Target, bacterial phosphoribosyl-AMP cyclohydrolase: MIELKFNEQGLIPAVVQDYKTGEVLMVAYMNKESFEKTLKGKKACFYSRSRKTLWLKGESSGNVQEVKEIYIDCDQDCILVKVKQVGDAACHTGYRSCFYRELKGGTLTVVGEKIFDPEKVYKK

Starting design, a 92-residue helical minibinder: DLAELDALFDEELRELAELRRRYRRRAGRKSPAAVARFRSVADRNQSDIRAERRKQRELYREAGGRSSEEDREELESYLRSLFFDLAALAAQ

A model of the two together, with the target as the first chain:
Amino acid sequence: MIELKFNEQGLIPAVVQDYKTGEVLMVAYMNKESFEKTLKGKKACFYSRSRKTLWLKGESSGNVQEVKEIYIDCDQDCILVKVKQVGDAACHTGYRSCFYRELKGGTLTVVGEKIFDPEKVYKK
Amino acid sequence: DLAELDALFDEELRELAELRRRYRRRAGRKSPAAVARFRSVADRNQSDIRAERRKQRELYREAGGRSSEEDREELESYLRSLFFDLAALAAQ
């Protein structure tokens, strides 16, 4: 097994990237168990600090992040996961990526693609 | 505090119920398989939200009534993701 450097909470950051476009979709944490489940199941599985449990993104809806490739950084303390985002939107805000705002000159500007607005579609 | 935690879960359960109600109004235009899938995921979400509330109440008590803002924000994000995934499914 590759020697990964987990932090003092037993966590390692995972950067999630679209396998076709290279777009960074989100960042989350894995622990050893969630990383092993990601490898075995080929679906991105994270660790939730607030829930103290594993989180397989999209498990209930089927909008999972299908693993295509995994890279480990030079210090072995960060993971890059290239995925196919089923359902297209990786962010619960409905945007393709959680990085949908650009910081420029001290201000945030929305520049990302919004795929879906769940609140407006169903007249929330 | 605990009341704020409960309000968070109450809001998500209320939103889930509204989404289910609006889906029923459109269900006649969906295939039986699509309706069954939506109902299955909605039921699971409701069960998961209720189970998570119990867990969070226990964690709050174990921490002596303390919680971090970062953990609270992560929890809110998780609950919103359940709603988002179900809404995306409903739009199919």
């Amino acid at each position: 097994m590759i020697e990964l450097k987990f932090n003092e909470q037993g966590l390692i950051p995972a950067v999630v990237q679209d396998y076709k476009t290279g777009e960074v979709l989100m960042v989350a944490y894995m622990n050893k168990e969630s990383f092993e489940k990601t490898l075995k199941g080929k679906k991105a599985c994270f660790y939730s600090r607030s829930r103290k449990t594993l989180w397989l993104k999209g498990e209930s809806s089927g909008n999972v992040q299908e693993v295509k490739e995994i890279y480990i950084d030079c210090d072995q303390d960060c993971i890059l996961v290239k995925v196919k985002q089923v359902g297209d939107a990786a962010c619960h805000t409905g945007y393709r990526s959680c990085f949908y705002r650009e910081l420029k000159g001290g201000t945030l500007t929305v520049v990302g693609e919004k795929i879906f607005d769940p609140e407006k579609v169903y007249k929330k | 505090d605990l009341a704020e935690l409960d309000a968070l879960f109450d809001e998500e359960l209320r939103e889930l119920a509204e989404l289910r109600r609006r889906y029923r109004r459109r269900a006649g235009r969906k295939s039986p398989a699509a309706v069954a899938r939506f109902r299955s995921v909605a039921d699971r979400n409701q069960s998961d939200i209720r189970a998570e509330r119990r867990k969070q109440r226990e964690l709050y008590r174990e921490a002596g009534g303390r919680s971090s803002e970062e953990d609270r924000e992560e929890l809110e994000s998780y609950l919103r993701s359940l709603f988002f995934d179900l809404a995306a499914l409903a739009a199919q």

The site comprises three parts of the target: a stretch of strand and loop from Tyr47 to Asn63, the loop residue His92, and the tail from Phe116 onward. The binder's third helix reaches all three, while its second helix lies against the first stretch and its first helix meets the tail. Every structure and every effect on binding described here comes from computation, not from experiment. Each mutant is made from the current lead, initially the starting design, and is compared with it.

The first mutant changes Glu74 to Tyr in the binder's third helix. The glutamate hydrogen-bonds to the side chains of target Ser48 and Ser50 and to the backbone of Arg49 and Ser50. With tyrosine, the binder is predicted to hold the target more loosely. No reliable pose emerges, but a bulky ring seems a poor substitute for a carboxylate that accepts several hydrogen bonds within one turn of the chain.

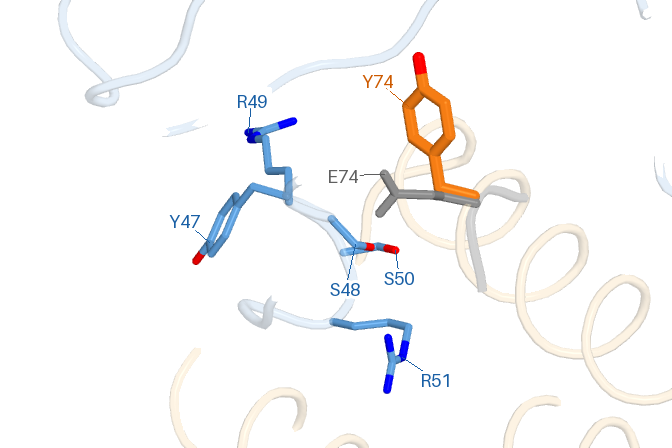
Glu74 to Tyr beside target Ser48, Arg49 and Ser50, with the old side chain in gray, the new one in orange and the target's residues in blue. Throughout, dashed lines are the polar contacts of just the one model drawn; the text goes by what most predictions agree on, which may be fewer bonds.

The next change, Glu74 to Gln, puts an amide of similar size against the same target turn. Predicted binding deteriorates, again without a dependable pose. Shape alone is apparently insufficient, and the turn may need the charge or both accepting oxygens of the acid.

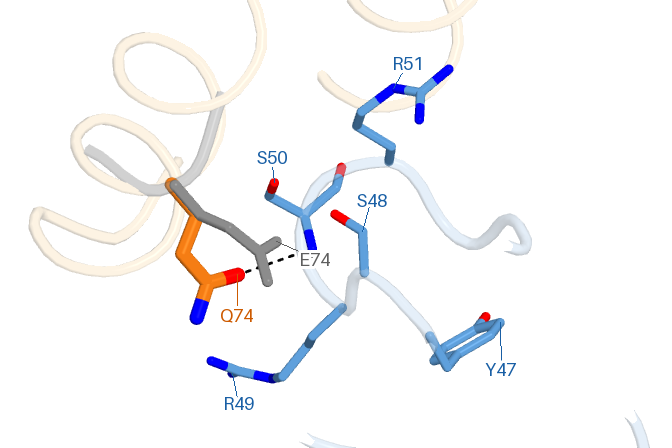
Glu74 to Gln, shown with target residues Tyr47 through Arg51.

Ser81 to Asp alters a third-helix residue that only grazes target His92. The predicted affinity is greatly improved, and this mutant becomes the current lead. Asp81 forms a salt bridge with target Lys57 and both packs against and hydrogen-bonds to Trp55. One helical turn away, binder Asp85 gains contacts with target Gly58 and Ser60, although Arg26, Arg37 and Val41 of the binder each give one up. The acid probably succeeds by engaging a positive charge and an indole NH that the serine left unused.

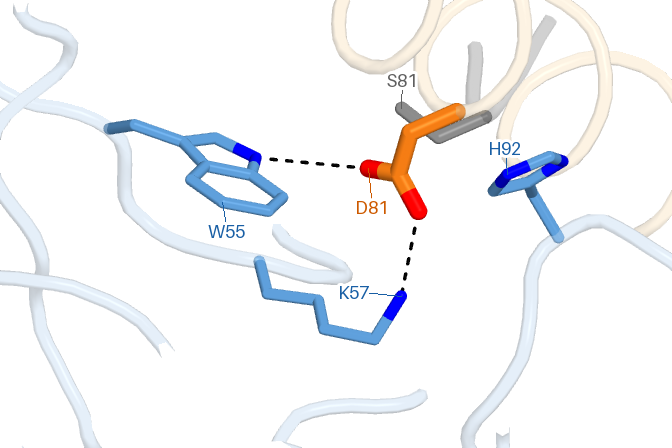
Ser81 to Asp among target Trp55, Lys57 and His92.

Phe84 to Val replaces a third-helix ring that rests on target His92, Gly94, Phe116 and Pro118. This binder is expected to bind far more weakly, and it cannot be placed on the target with confidence. A short, branched side chain presumably cannot span the gap between the His92 loop and the tail.

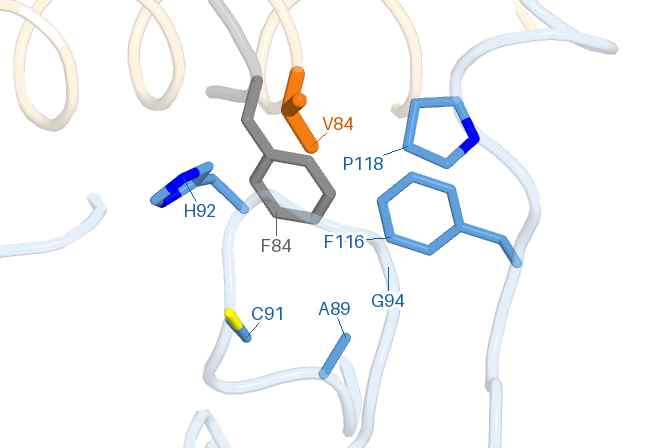
Phe84 to Val, with target His92, Gly94, Phe116 and Pro118 nearby.

Phe84 to Leu offers the same pocket a longer aliphatic side chain. Modelled binding deteriorates sharply. Leucine reaches target His92 and Pro118 but misses Gly94 and Phe116, and binder Asp81 and Ala91 lose their packing on target Trp55 and Phe116, respectively. The pocket appears to need the breadth of a flat ring as well as hydrophobicity.

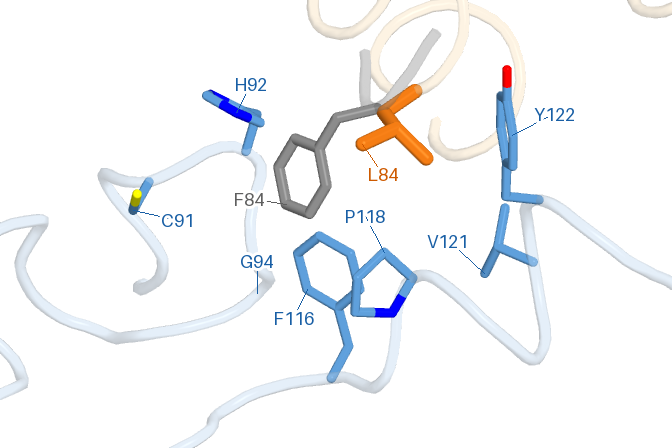
Phe84 to Leu beside target His92, Phe116, Pro118 and Tyr122.

Phe84 to Tyr keeps the ring that fills this pocket and adds a hydroxyl. Computed affinity is greatly reduced. The tyrosine still lies on target His92, Phe116 and Pro118, but no longer on Gly94, and binder Asp81 loses both its hydrogen bond and its packing with target Trp55, among other shifts. There may be no room for the hydroxyl, which would disturb the seating of the helix. All three replacements thus point to a close fit around phenylalanine.

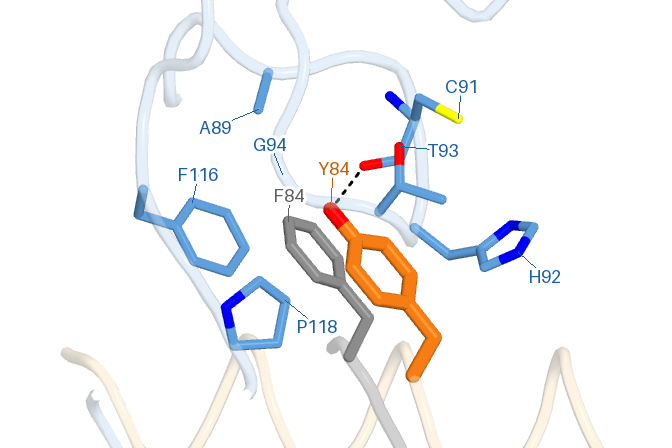
Phe84 to Tyr among target His92, Gly94, Phe116 and Pro118.

At the binder's C-terminus, Gln92 to Tyr replaces a residue that hydrogen-bonds to the backbone of target Ser61. The mutant is predicted to bind much more loosely and has no trustworthy pose. A ring may fit badly against this polar part of the target, though without a structure the size of the loss is unexplained.

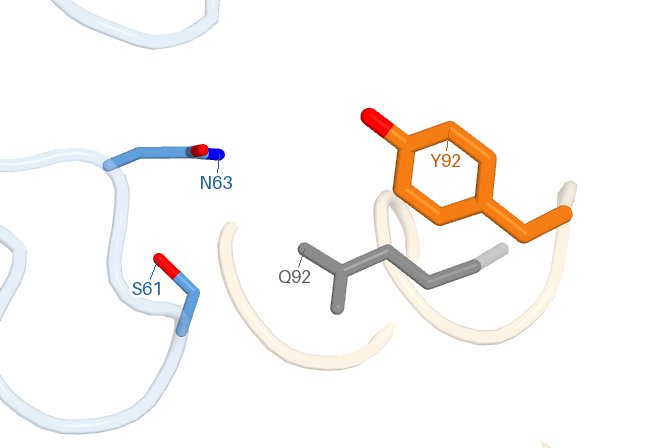
Binder Gln92 to Tyr near target Ser61 and Asn63.

Arg37 to His falls in the second helix, where the arginine hydrogen-bonds to the backbone of target Ser60. Binding deteriorates in the prediction. The histidine makes no lasting contact with the target, while binder Glu52 gains a salt bridge with target Arg51. The shorter side chain evidently does not reach Ser60, but that need not be the cause of the decline.

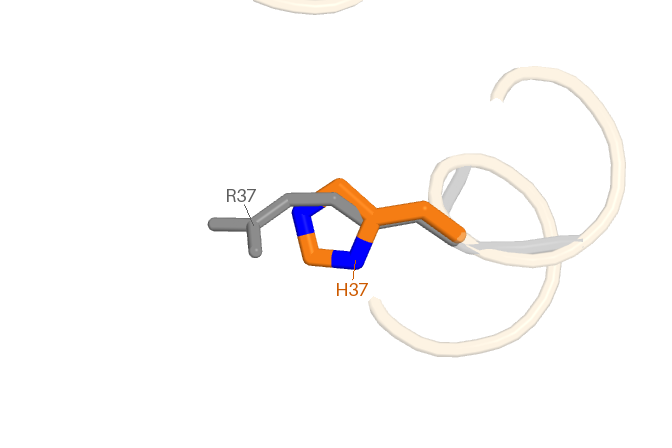
Arg37 to His, with the old binder laid onto the new pose and no target residue close enough to be drawn.

Tyr78 to Val changes a third-helix residue that leans on target Arg51. Predicted affinity improves, and the change is carried forward alongside Asp81. Valine touches both Arg51 and Trp55 of the target, and binder Glu52 forms a salt bridge with Arg51, at the cost of some packing by binder Glu74, Phe84 and Ala91. A compact hydrophobic group may nestle between the arginine and the tryptophan better than a long ring does.

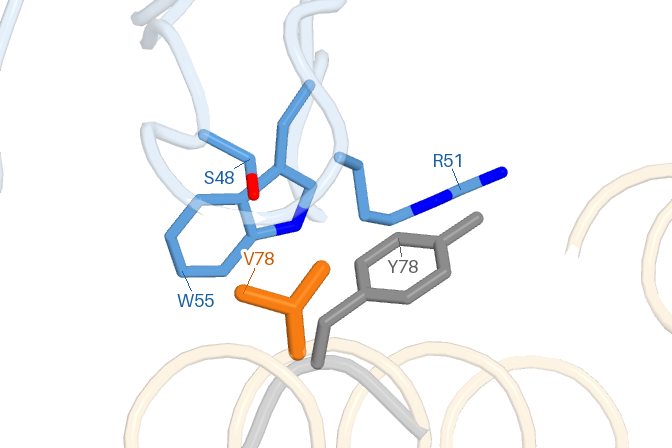
Tyr78 to Val beside target Ser48, Arg51 and Trp55.

Glu70 to Asp shortens a third-helix acid that only brushes target Arg49. The mutant is expected to bind about as well as the current lead and is not adopted. The aspartate is just as peripheral, and only a few contacts shift elsewhere, so side-chain length seems to matter little here.

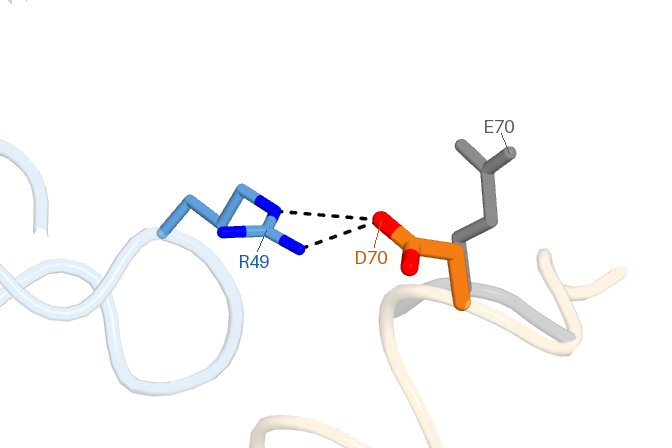
Glu70 to Asp near target Arg49.

Arg37 to Glu reverses the charge of the residue that bonds to the backbone of target Ser60. Modelled binding remains comparable, and the arginine stays. Like histidine, glutamate has no persistent contact with the target. The hydrogen bond therefore looks dispensable, at least in this lead, and the contacts do not explain why histidine fared worse in the previous one.

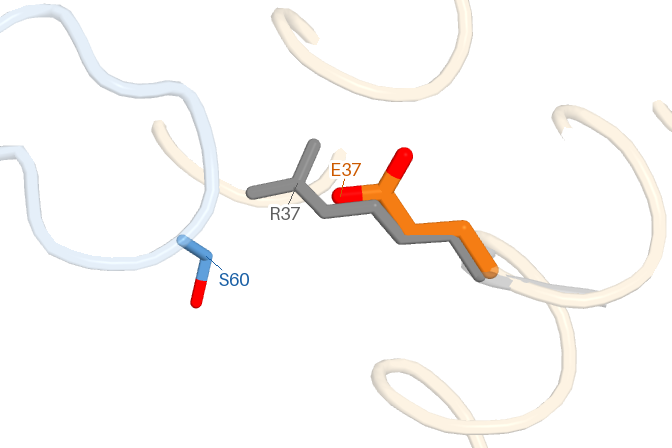
Arg37 to Glu, shown with target Ser60.

Asp85 to Tyr replaces a third-helix acid that sits against target Gly58, Ser60 and Ser61, hydrogen-bonding to the backbone from Glu59 to Ser61 and to the Ser61 side chain. Computed affinity falls steeply, and no credible pose is found. The carboxylate probably caps the exposed NH groups at the start of this short target helix, a role for which tyrosine is too large and lacks the charge.

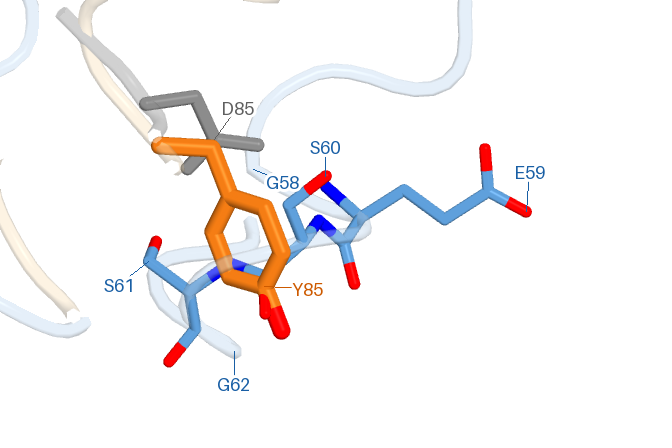
Asp85 to Tyr, with the mutant laid onto the earlier design's pose beside target Gly58 through Gly62.

Asp85 to Ser presents a small polar group to the same stretch of backbone. This binder is predicted to grip the target far less tightly. Serine keeps only its packing and backbone hydrogen bond with target Ser60, and the pose shifts, rearranging contacts as far away as binder Asp71. Avoiding bulk is thus not enough, as one hydroxyl apparently cannot replace the network of a carboxylate.

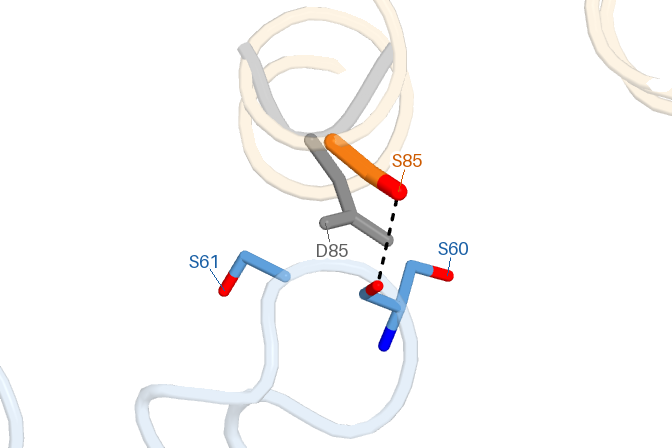
Asp85 to Ser near target Ser60 and Ser61, with the old binder laid onto the new pose.

Leu75 to Tyr enlarges a third-helix residue that packs on target Ser50 and Arg51 and hydrogen-bonds to Ser50 through its own backbone. Predicted binding worsens. The backbone bond and the Arg51 contact survive, but the packing on Ser50 goes, as do the contacts of binder Gln56 with target Ser50 and binder Leu59 with target Lys52. Despite a new salt bridge from binder Asp48 to target Arg51, the ring seems to push the second helix away from the turn.

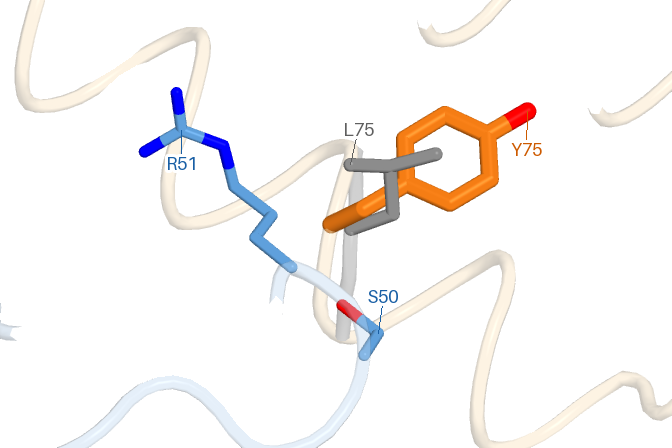
Leu75 to Tyr against target Ser50 and Arg51.

In the binder's second helix, Glu52 to Asp shortens an acid that packs against target Arg51 and forms a salt bridge with it. The computed affinity rises, and the mutant becomes the current lead. Aspartate keeps both interactions, while binder Phe84 gains target Val121 and binder Leu89 leaves target Ser61. A less flexible side chain may hold the salt bridge at lower cost, although the contacts give no clear reason for the gain.

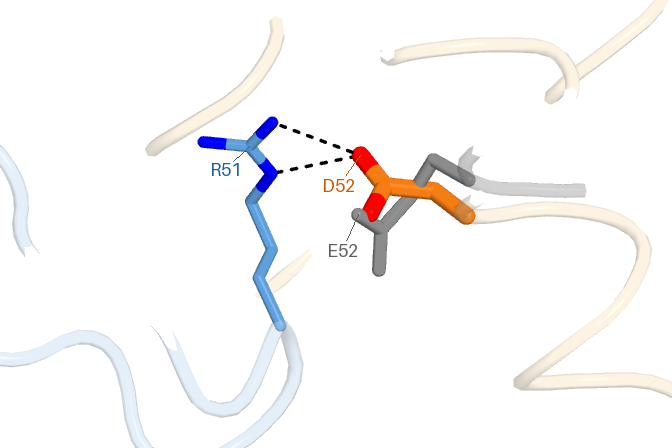
Binder Glu52 to Asp beside target Arg51.

Glu11 to Arg reverses a charge in the first helix, at a residue with no regular contact with the target. The mutant is predicted to bind much as the current lead does and is set aside. The arginine likewise stays clear of the target, and its distance from the interface probably accounts for the tolerance.

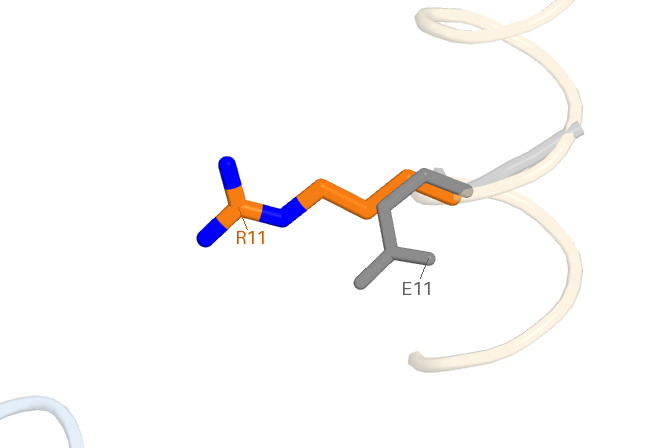
Glu11 to Arg, with no target residue near enough to be drawn.

Glu74 to Gln is now made in the current lead, where the glutamate still hydrogen-bonds to target Ser48, Arg49 and Ser50. Modelled binding deteriorates. This time a pose is available, in which glutamine merely skims Arg49 and Ser50 without those hydrogen bonds, and binder Leu19 and Arg22 lose target Tyr122. Seeing the same decline in two backgrounds strengthens the inference that the turn needs a carboxylate.

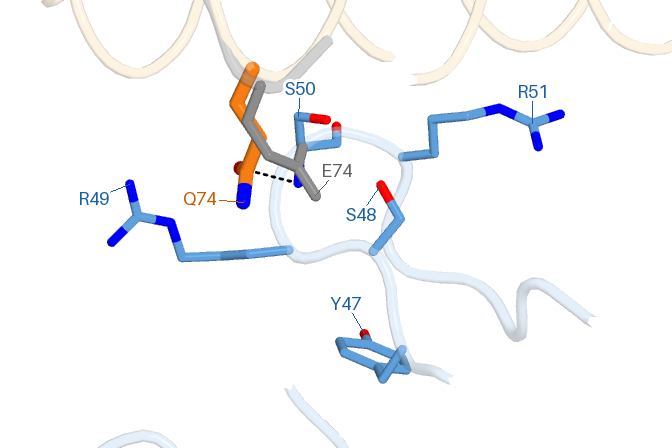
Glu74 to Gln in the current lead, beside target Ser48, Arg49 and Ser50.

Arg80 to Ile replaces a third-helix residue that lies against target His92. Predicted affinity is reduced. Isoleucine keeps that contact, but binder Leu19 and Arg22 no longer pack on target Tyr122. The long, charged side chain may help position the target's tail indirectly, since the local contacts do not account for the loss.

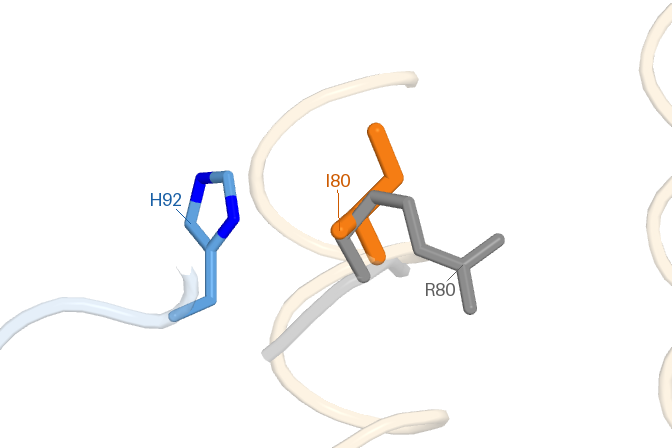
Arg80 to Ile next to target His92.

Arg22 to Ile changes a first-helix residue that rests on target Tyr122 and Lys123. The mutant is expected to bind about as tightly as the current lead, which is retained. Isoleucine keeps Tyr122 and gives up Lys123, suggesting that neither the positive charge nor the lysine contact contributes much.

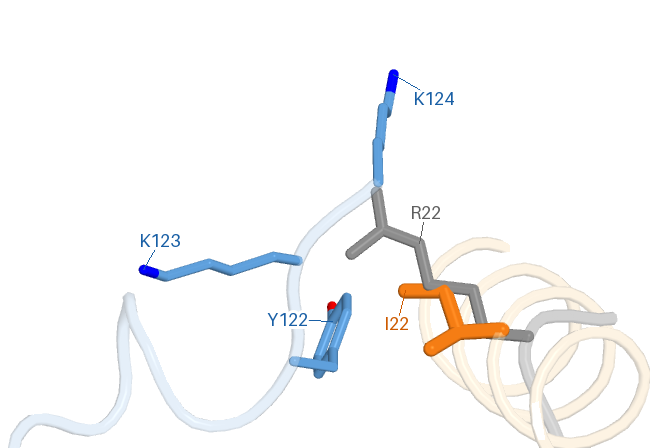
Arg22 to Ile beside target Tyr122, Lys123 and Lys124.

The best design overall carries Ser81 to Asp, Tyr78 to Val and Glu52 to Asp. It is predicted to bind far better than the starting design, with a confidently modelled interface.

Final design: DLAELDALFDEELRELAELRRRYRRRAGRKSPAAVARFRSVADRNQSDIRADRRKQRELYREAGGRSSEEDREELESVLRDLFFDLAALAAQ

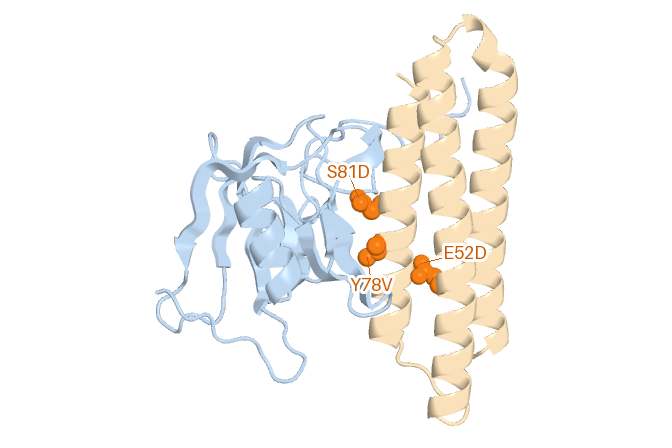
The final complex, with the target in pale blue, the binder in pale orange and the side chains that differ from the start as orange spheres.

Against this target, the predictions favor a binder whose third helix presents three carboxylates and one closely fitted ring. Glu74 bonds to the target's turn from Ser48 to Ser50, Asp81 engages target Trp55 and Lys57, and Asp85 meets the backbone from target Glu59 to Ser61. Phe84 lies between target His92 and the tail residues Phe116, Pro118 and Val121, where neither a smaller aliphatic group nor an added hydroxyl is tolerated. Around target Arg51, the models prefer compact side chains on the binder: hydrophobic Leu75 and Val78, and the short acid Asp52.

The predictions also favor keeping binder Arg80 and Gln92, for less certain reasons. They disfavor neutral replacements for the acids at binder positions 74 and 85, and tyrosine at 74, 75, 78, 84, 85 or 92. Binder positions 11, 22 and 70 each accept the one substitution tried, and position 37 accepts glutamate though not histidine, so these peripheral sites appear to offer the most freedom.